Q: The target is a DUF1559-containing protein from Rhodopirellula.

Target sequence: MELQADLLPLLTSAGWHSDWQFDVPTHIPNDHPAFNVLGRFGGLHINPDTDSGVECATADVDIRPLEHRWPTVDCWESRLATTLVGFALASDTYAQLWIASDSRVFASNDITEYVGYVGDGFNAAMHNMLTGVRHRPLLAPGETGINYYGENYHAGDPRIYNWQPSVG

Starting minibinder: MKLEEIKESDGTEEEKYELFYEVLKEMLKTKSEEEIRKYIKEVIKAVSNEKTAQLLIKVYNKLVNQ

Structure prediction before any mutation:
């Protein structure tokens, strides 16, 4: 996994350096993207410059292995047919970040039942969290819509994350 | 002032932060975190503004994690 140049100043401000390392818990597979994320950045707490973002509030990110799983995340692991590994707490510990076997990053939280797509890979996900780019909610199978922060989105809305890949 | 009365046009994001902070701080004196989270869920639906709703959540998290 390669760092993007626009993330380096934020990592450095949080105390990161090229020799930074973290002991990855042994239950995390070496070939899962979480292994590299936690090994290179575990223990780092990244703060945004401001509370305001481009689309929504910015979030801090406290990179660490997560010991608890929510039932909603277990359901999504099955639906997405992937292994989701928790690698961060965000928004003053309100939110949890999960990285999939293909490096997609998702968010869950303690207040709502939303699960949101954050970005493709650690770099994009950190950029989006730290600059306040909105997540795209996932719609559970069989649901025709979601009330997302007071707005009703119907299935097929481009603001919803399309997690069901097209067969064709 | 109630949380849902704090509108996106009511000032800067910094001013909204302070308003949310004071309202939530007062609520915490008499209400449990569970009660406040349930109220926040309802406010989020009424506000109909993701940026304002996310700010409200961020302020709540800072208060309960201090």
């Amino acid at each position: 996994m390669e760092l993007q140049a626009d993330l380096l100043p934020l990592l450095t401000s949080a105390g990161w350096h090229s020799d930074w390392q973290f002991d990855v818990p042994t239950h995390i597979p070496n070939d899962h993207p979480a292994f590299n994320v936690l090994g290179r950045f575990g223990g780092l707490h990244i703060n945004p410059d401001t509370d305001s973002g481009v689309e929504c509030a910015t979030a801090d990110v406290d990179i660490r292995p997560l010991e608890h799983r929510w039932p909603t995340v277990d359901c999504w692991e099955s639906r997405l047919a992937t292994t989701l590994v928790g690698f961060a707490l965000a928004s003053d510990t309100y939110a949890q970040l999960w990285i999939a076997s293909d490096s997609r990053v998702f968010a869950s939280n303690d207040i709502t039942e939303y699960v949101g797509y954050v970005g493709d890979g650690f770099n994009a996900a950190m950029h989006n969290m730290l600059t306040g780019v909105r997540h795209r909610p996932l719609l559970a199978p069989g649901e025709t819509g979601i009330n997302y922060y007071g707005e009703n989105y119907h299935a097929g809305d481009p603001r919803i994350y399309n997690w069901q890949p097209s067969v064709g | 002032m109630k949380l849902e009365e704090i509108k996106e046009s009511d000032g800067t994001e910094e001013e909204k932060y302070e308003l949310f902070y004071e309202v939530l701080k007062e609520m915490l004196k008499t209400k449990s975190e569970e009660e406040i989270r349930k109220y926040i869920k309802e406010v989020i639906k009424a506000v109909s503004n993701e940026k304002t709703a996310q700010l409200l959540i961020k302020v709540y998290n800072k208060l309960v994690n201090q």

A: Every structure and binding outcome here is a computed prediction, not a measurement.

Q: Are phenylalanine in place of the binder's Tyr17 and arginine in place of its Lys58 likely to hurt the interaction?

A: Yes, they likely hurt it. Lys58 forms a salt bridge with the target's Asp51 and hydrogen-bonds to its Thr58, while Tyr17 only grazes Asp51. The variant has no reliable pose, and neither edit can be singled out. The starting design remains the template, the best design so far.

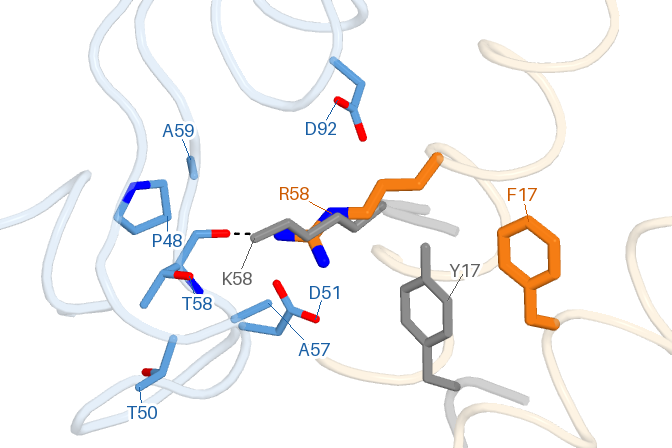
Phe17 and Arg58 with the target's Asp51 and Thr58; old side chains are gray, new ones orange and target residues blue. Dashes in these pictures mark polar contacts in a single prediction; the text counts only contacts that most of the models share.

Q: Does isoleucine in place of Glu50 weaken or strengthen the association?

A: It is predicted to strengthen it, and becomes the template. Glu50, on binder helix 4, rests against the target's Arg134 and Tyr149, pairing with the arginine's charge. Isoleucine gives up that salt bridge but touches both residues and adds Cys56, suggesting a patch that prefers nonpolar packing. Binder helix 3 also gains backbone hydrogen bonds to the target's Gly150 and Asn147, though Lys58 loses its Asp51 salt bridge.

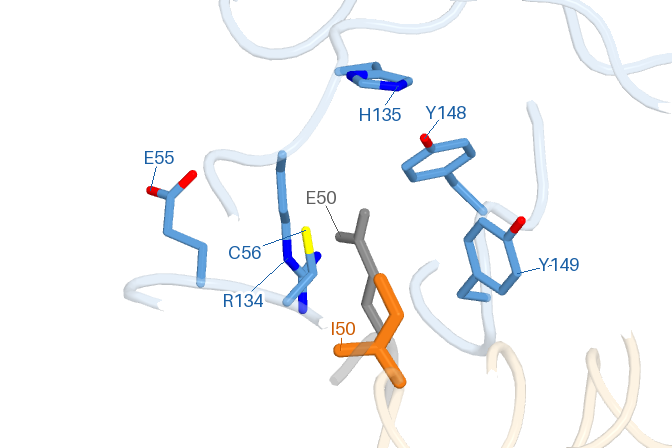
Isoleucine in place of Glu50, with the target's Cys56, Arg134 and Tyr149.

Q: Assess whether alanine in place of Ile44, with isoleucine in place of Ala53, gains or loses affinity.

A: Likely a large loss. Both original residues lie against the target's Tyr149, and Ile44's backbone bonds to Gly150. Shrinking one might leave a gap and enlarging the other might crowd the ring, but no dependable pose emerges to show either.

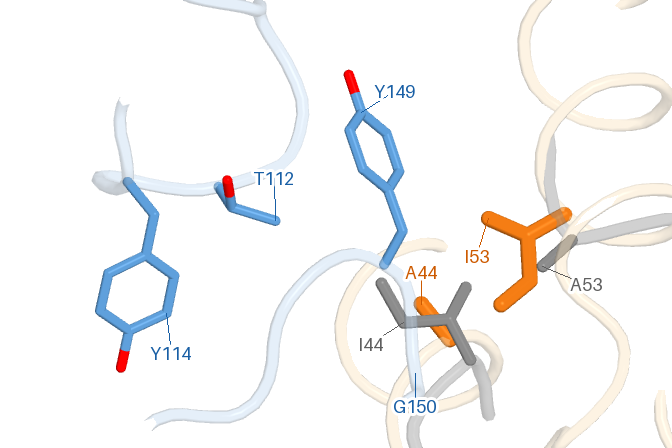
Alanine in place of Ile44 and isoleucine in place of Ala53, with the target's Tyr149 and Gly150.

Q: Would serine in place of Ala53, with histidine in place of Asn61, hurt the interaction?

A: No, they should help greatly, and both enter the template. Serine stays small and keeps the contact with the target's Tyr149. Asn61 hydrogen-bonds to the target's Thr93 and touches Tyr94; histidine does both, and also packs against Thr93 and bonds to its backbone. A polar ring plausibly suits that spot, though the edits share the credit. The binder's Ser48 also picks up the target's Gly150 and Glu151.

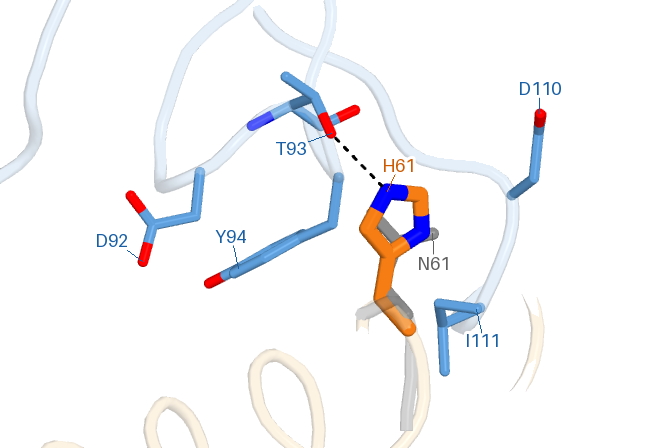
Histidine in place of Asn61, with the target's Thr93 and Tyr94.

Q: Does leucine in place of Lys45 weaken or strengthen binding?

A: It weakens predicted binding. Both residues touch the target's Asn147 and bond to it through their backbone, so local contacts don't explain the drop. Farther away, the binder's Lys58 loses a salt bridge to the target's Asp92.

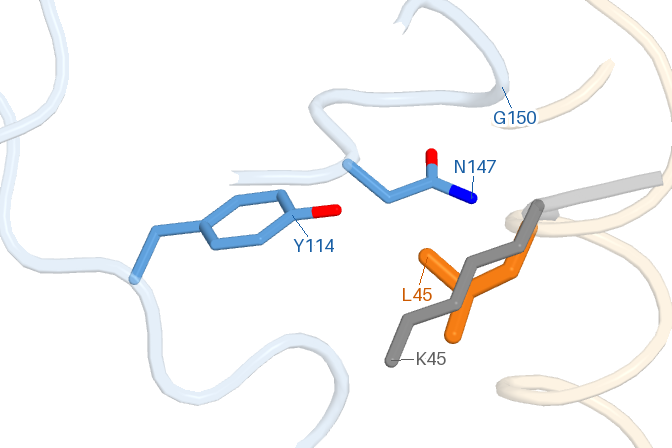
Leucine in place of Lys45, with the target's Tyr114 and Asn147.

Q: Is affinity gained or lost with glutamate in place of Gln54?

A: Much is likely lost. Gln54 hydrogen-bonds to the backbone of the target's Ala57 and packs against it and Tyr149. Glutamate retains only the Ala57 packing. It has the same shape but is charged and cannot donate a hydrogen bond, which probably accounts for the loss.

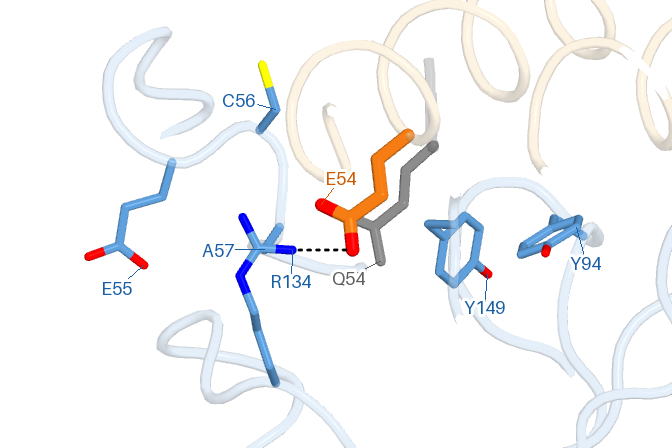
Glutamate in place of Gln54, with the target's Ala57 and Tyr149.

Q: Is arginine in place of Lys58, on its own, likely to hurt?

A: No, the interaction probably stays the same, and the template keeps lysine. Both lie against the target's Asp92 and Tyr94. Arginine lacks the salt bridge to Asp92, so that bond seems dispensable, at least while the positive charge remains.

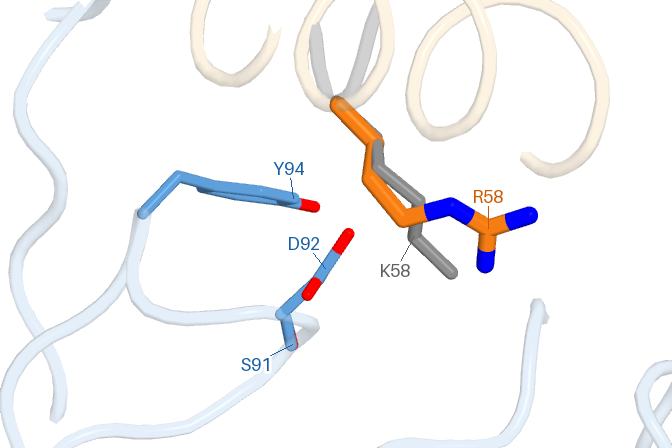
Arginine in place of Lys58, with the target's Asp92 and Tyr94.

Q: Does phenylalanine in place of Ile50 weaken or strengthen the association?

A: It weakens it sharply in the prediction. The ring keeps isoleucine's contacts with the target's Cys56 and Tyr149 and reaches Arg134 and Tyr148 too. However, the binder's Gln54 loses its packing and His61 a hydrogen bond to Thr93, as though the extra bulk displaces helix 4.

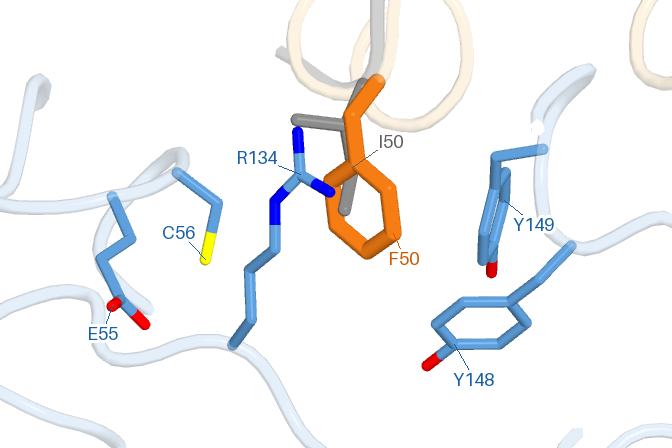
Phenylalanine in place of Ile50, with the target's Cys56, Arg134, Tyr148 and Tyr149.

Q: Assess the affinity with glutamate back in place of Ile50.

A: It is likely to fall steeply. The salt bridge to the target's Arg134 returns, but the Cys56 contact goes, as does Gln54's packing against the target's Ala57. The charge pair apparently cannot replace a compact nonpolar fit.

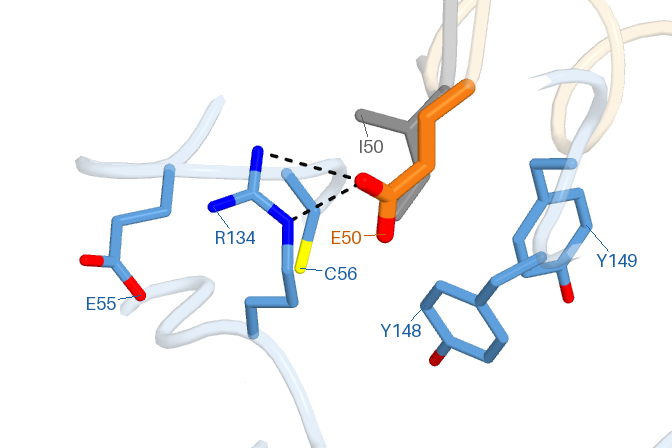
Glutamate in place of Ile50, with the target's Cys56, Arg134 and Tyr149.

Q: Would histidine in place of Arg37, with lysine in place of Ile44, harm the interaction?

A: Yes, probably severely. In the template, Arg37 hydrogen-bonds to the backbone of the target's Asp110, and Ile44 sits against Tyr149. Histidine has less reach, and lysine puts a charge where nonpolar packing was. Either could matter, and the variant's pose is too uncertain to say.

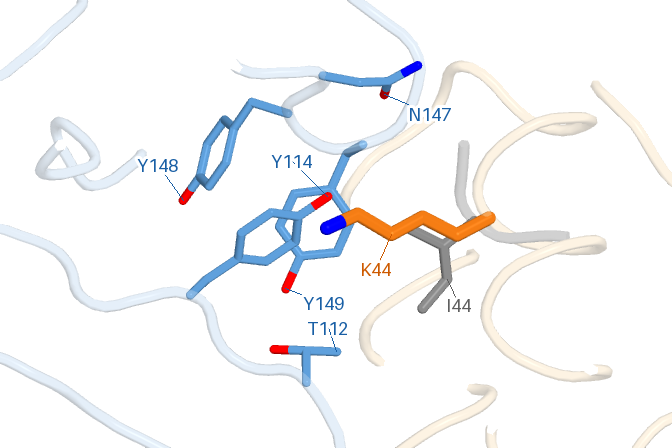
Lysine in place of Ile44, laid onto the template's pose, with the target's Thr112 and Tyr149.

Q: Does histidine in place of Glu13 weaken or strengthen binding?

A: Neither, by prediction, so it is not kept. Glu13, on binder helix 2, sits near the target's similarly charged Asp51. Histidine removes that repulsion and touches the aspartate, but the spot seems to contribute little.

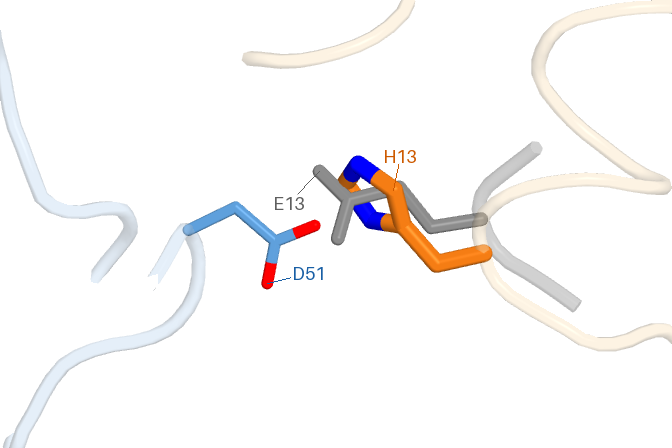
Histidine in place of Glu13, with the target's Asp51.

Q: Does proline in place of Ser48 gain or lose affinity?

A: Likely neither, and serine stays. From the loop between binder helices 3 and 4, Ser48 touches the target's Gly150 and hydrogen-bonds to Glu151. Proline packs against both without that bond, which suggests it is optional.

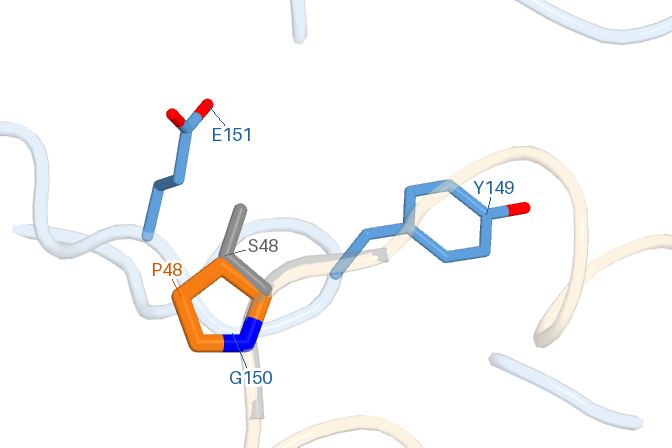
Proline in place of Ser48, with the target's Gly150 and Glu151.

Q: Are glutamine in place of Ser48 and glutamate in place of Lys58 likely to hurt?

A: Yes, a large drop is expected. Glutamine loses the bond to the target's Glu151 and only brushes Gly150 and Asn152. Glutamate turns the attraction to the target's Asp92 into repulsion, and helix 3 loses its backbone bonds to Gly150 and Asn147. The charge reversal is a plausible cause, but is not isolated.

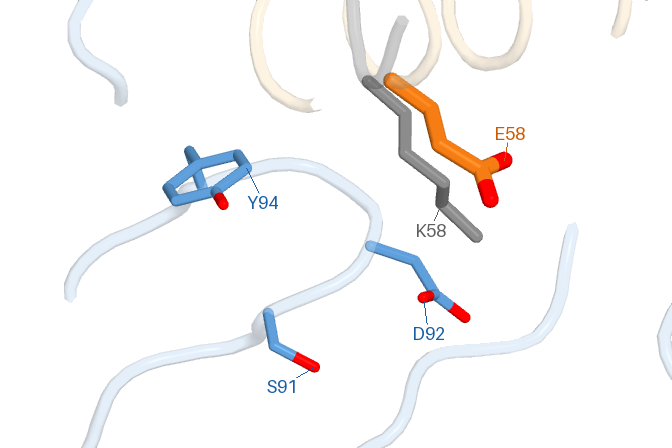
Glutamate in place of Lys58, with the target's Asp92 and Tyr94.

Q: Do glutamate in place of Ile50 and asparagine in place of His61 weaken or strengthen the association?

A: They are predicted to weaken it greatly. Glutamate again trades the target's Cys56 for a salt bridge to Arg134. Asparagine loses the bonds to Thr93 and hardly reaches Tyr94 and Ile111. Glutamate alone already causes a large drop, so asparagine's share is unclear.

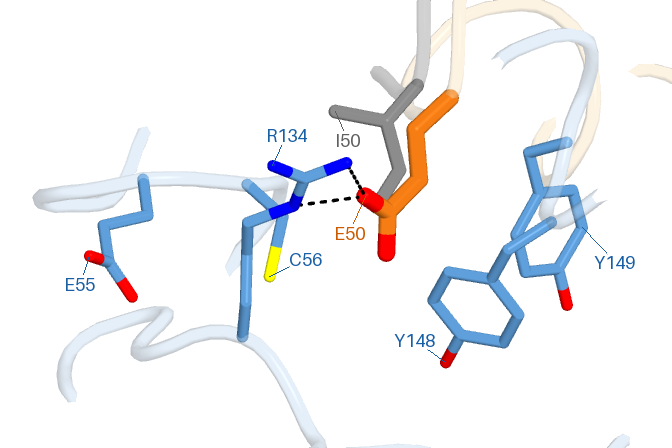
Glutamate in place of Ile50, here paired with Asn61, with the target's Cys56, Arg134 and Tyr149.

Q: Assess whether arginine in place of Lys41 gains or loses affinity.

A: It is likely to gain, and joins the template. Lys41, on helix 3, forms a salt bridge with the target's Glu113. Arginine keeps it, hydrogen-bonds to the backbone of Ile111, and packs along Ile111, Thr112 and Glu113. Its broad tip, with several donors, can probably serve both the acid and the backbone.

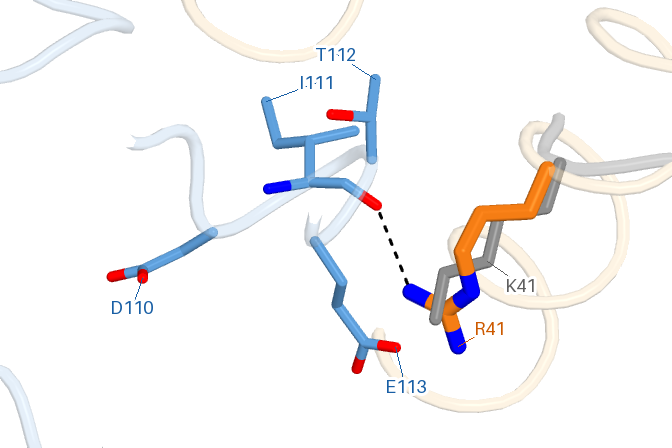
Arginine in place of Lys41, with the target's Ile111, Thr112 and Glu113.

Q: Would histidine in place of Lys45 hurt the interaction?

A: No, it probably stays the same, and lysine is retained. Histidine preserves the contacts with the target's Asn147 and adds a hydrogen bond to Tyr114, with no evident benefit. Given leucine's result, this position may prefer a polar side chain.

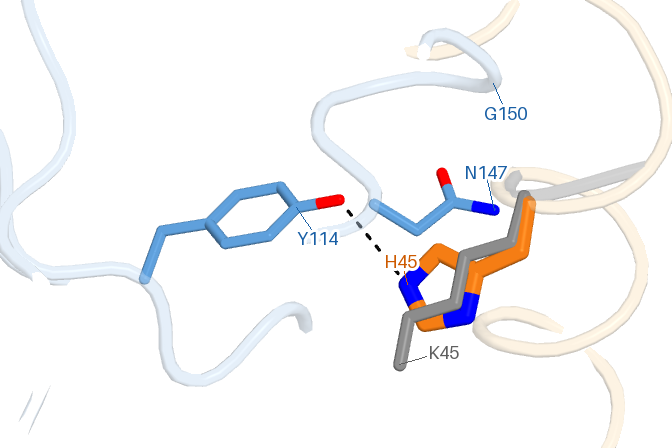
Histidine in place of Lys45, with the target's Tyr114 and Asn147.

Q: Do phenylalanine in place of Ile44 and serine in place of His61 weaken or strengthen binding?

A: They weaken modelled binding heavily. Phenylalanine keeps the target's Tyr149 and spreads onto Ile111 and Thr112, but the backbone bond to Gly150 disappears, as does Arg41's salt bridge to Glu113. Serine bonds to the backbone of the target's Asp92 and keeps Tyr94, but loses Thr93 and Ile111. Crowding at one site or underfilling at the other could be responsible.

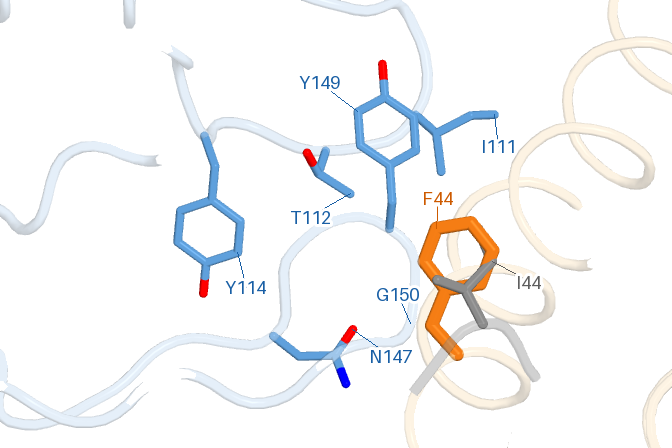
Phenylalanine in place of Ile44, with the target's Ile111, Thr112, Tyr149 and Gly150.

Q: With Arg41 present, is affinity gained or lost with proline in place of Ser48?

A: It probably holds, leaving the template unchanged. Proline again swaps the hydrogen bond to the target's Glu151 for packing and keeps the Gly150 contact.

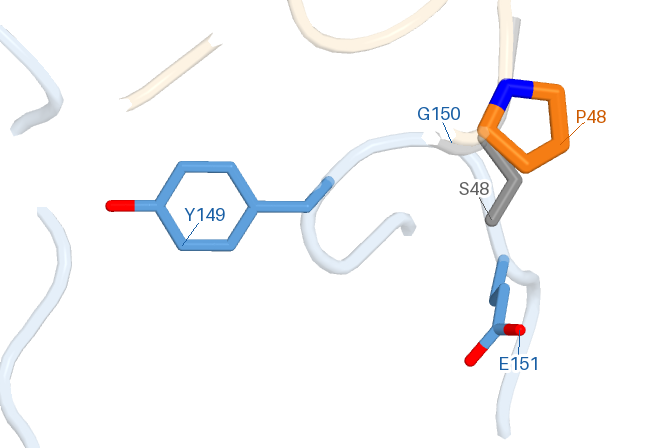
Proline in place of Ser48, with the target's Tyr149, Gly150 and Glu151.

Q: Which design is best overall?

A: The one carrying Arg41, Ile50, Ser53 and His61. It has a confidently modelled interface and is predicted to bind far better than the starting design.

Final sequence: MKLEEIKESDGTEEEKYELFYEVLKEMLKTKSEEEIRKYIREVIKAVSNIKTSQLLIKVYHKLVNQ

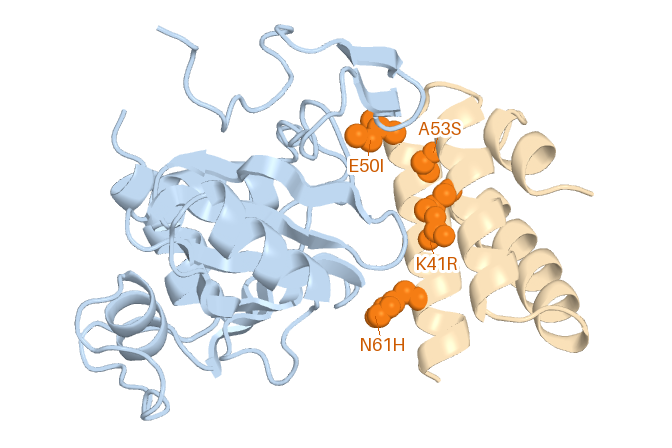
The final complex, target pale blue and binder pale orange, with side chains that differ from the start as orange spheres.

Q: What does this target want from a binder?

A: The predictions favor close packing around the target's Tyr149, supplied by the binder's Ile44, Ile50, Ser53, Gln54 and Ile57. Position 50 does best with a compact nonpolar side chain, 54 with a neutral amide, and 53 probably with something small. Around these, they favor arginine at 41 for the target's Glu113 and Ile111 backbone, histidine at 61 for Thr93 and Tyr94, and lysine or arginine at 58 beside Asp92. The binder's Ile57 and Tyr60 also cover the target's Ile111, while position 45 accepts lysine or histidine and 48 serine or proline.

The predictions disfavor glutamate or phenylalanine at 50, glutamate at 54 and leucine at 45. Replacing Ile44 or putting an acid at 58 also looks risky, though that evidence comes only from paired edits.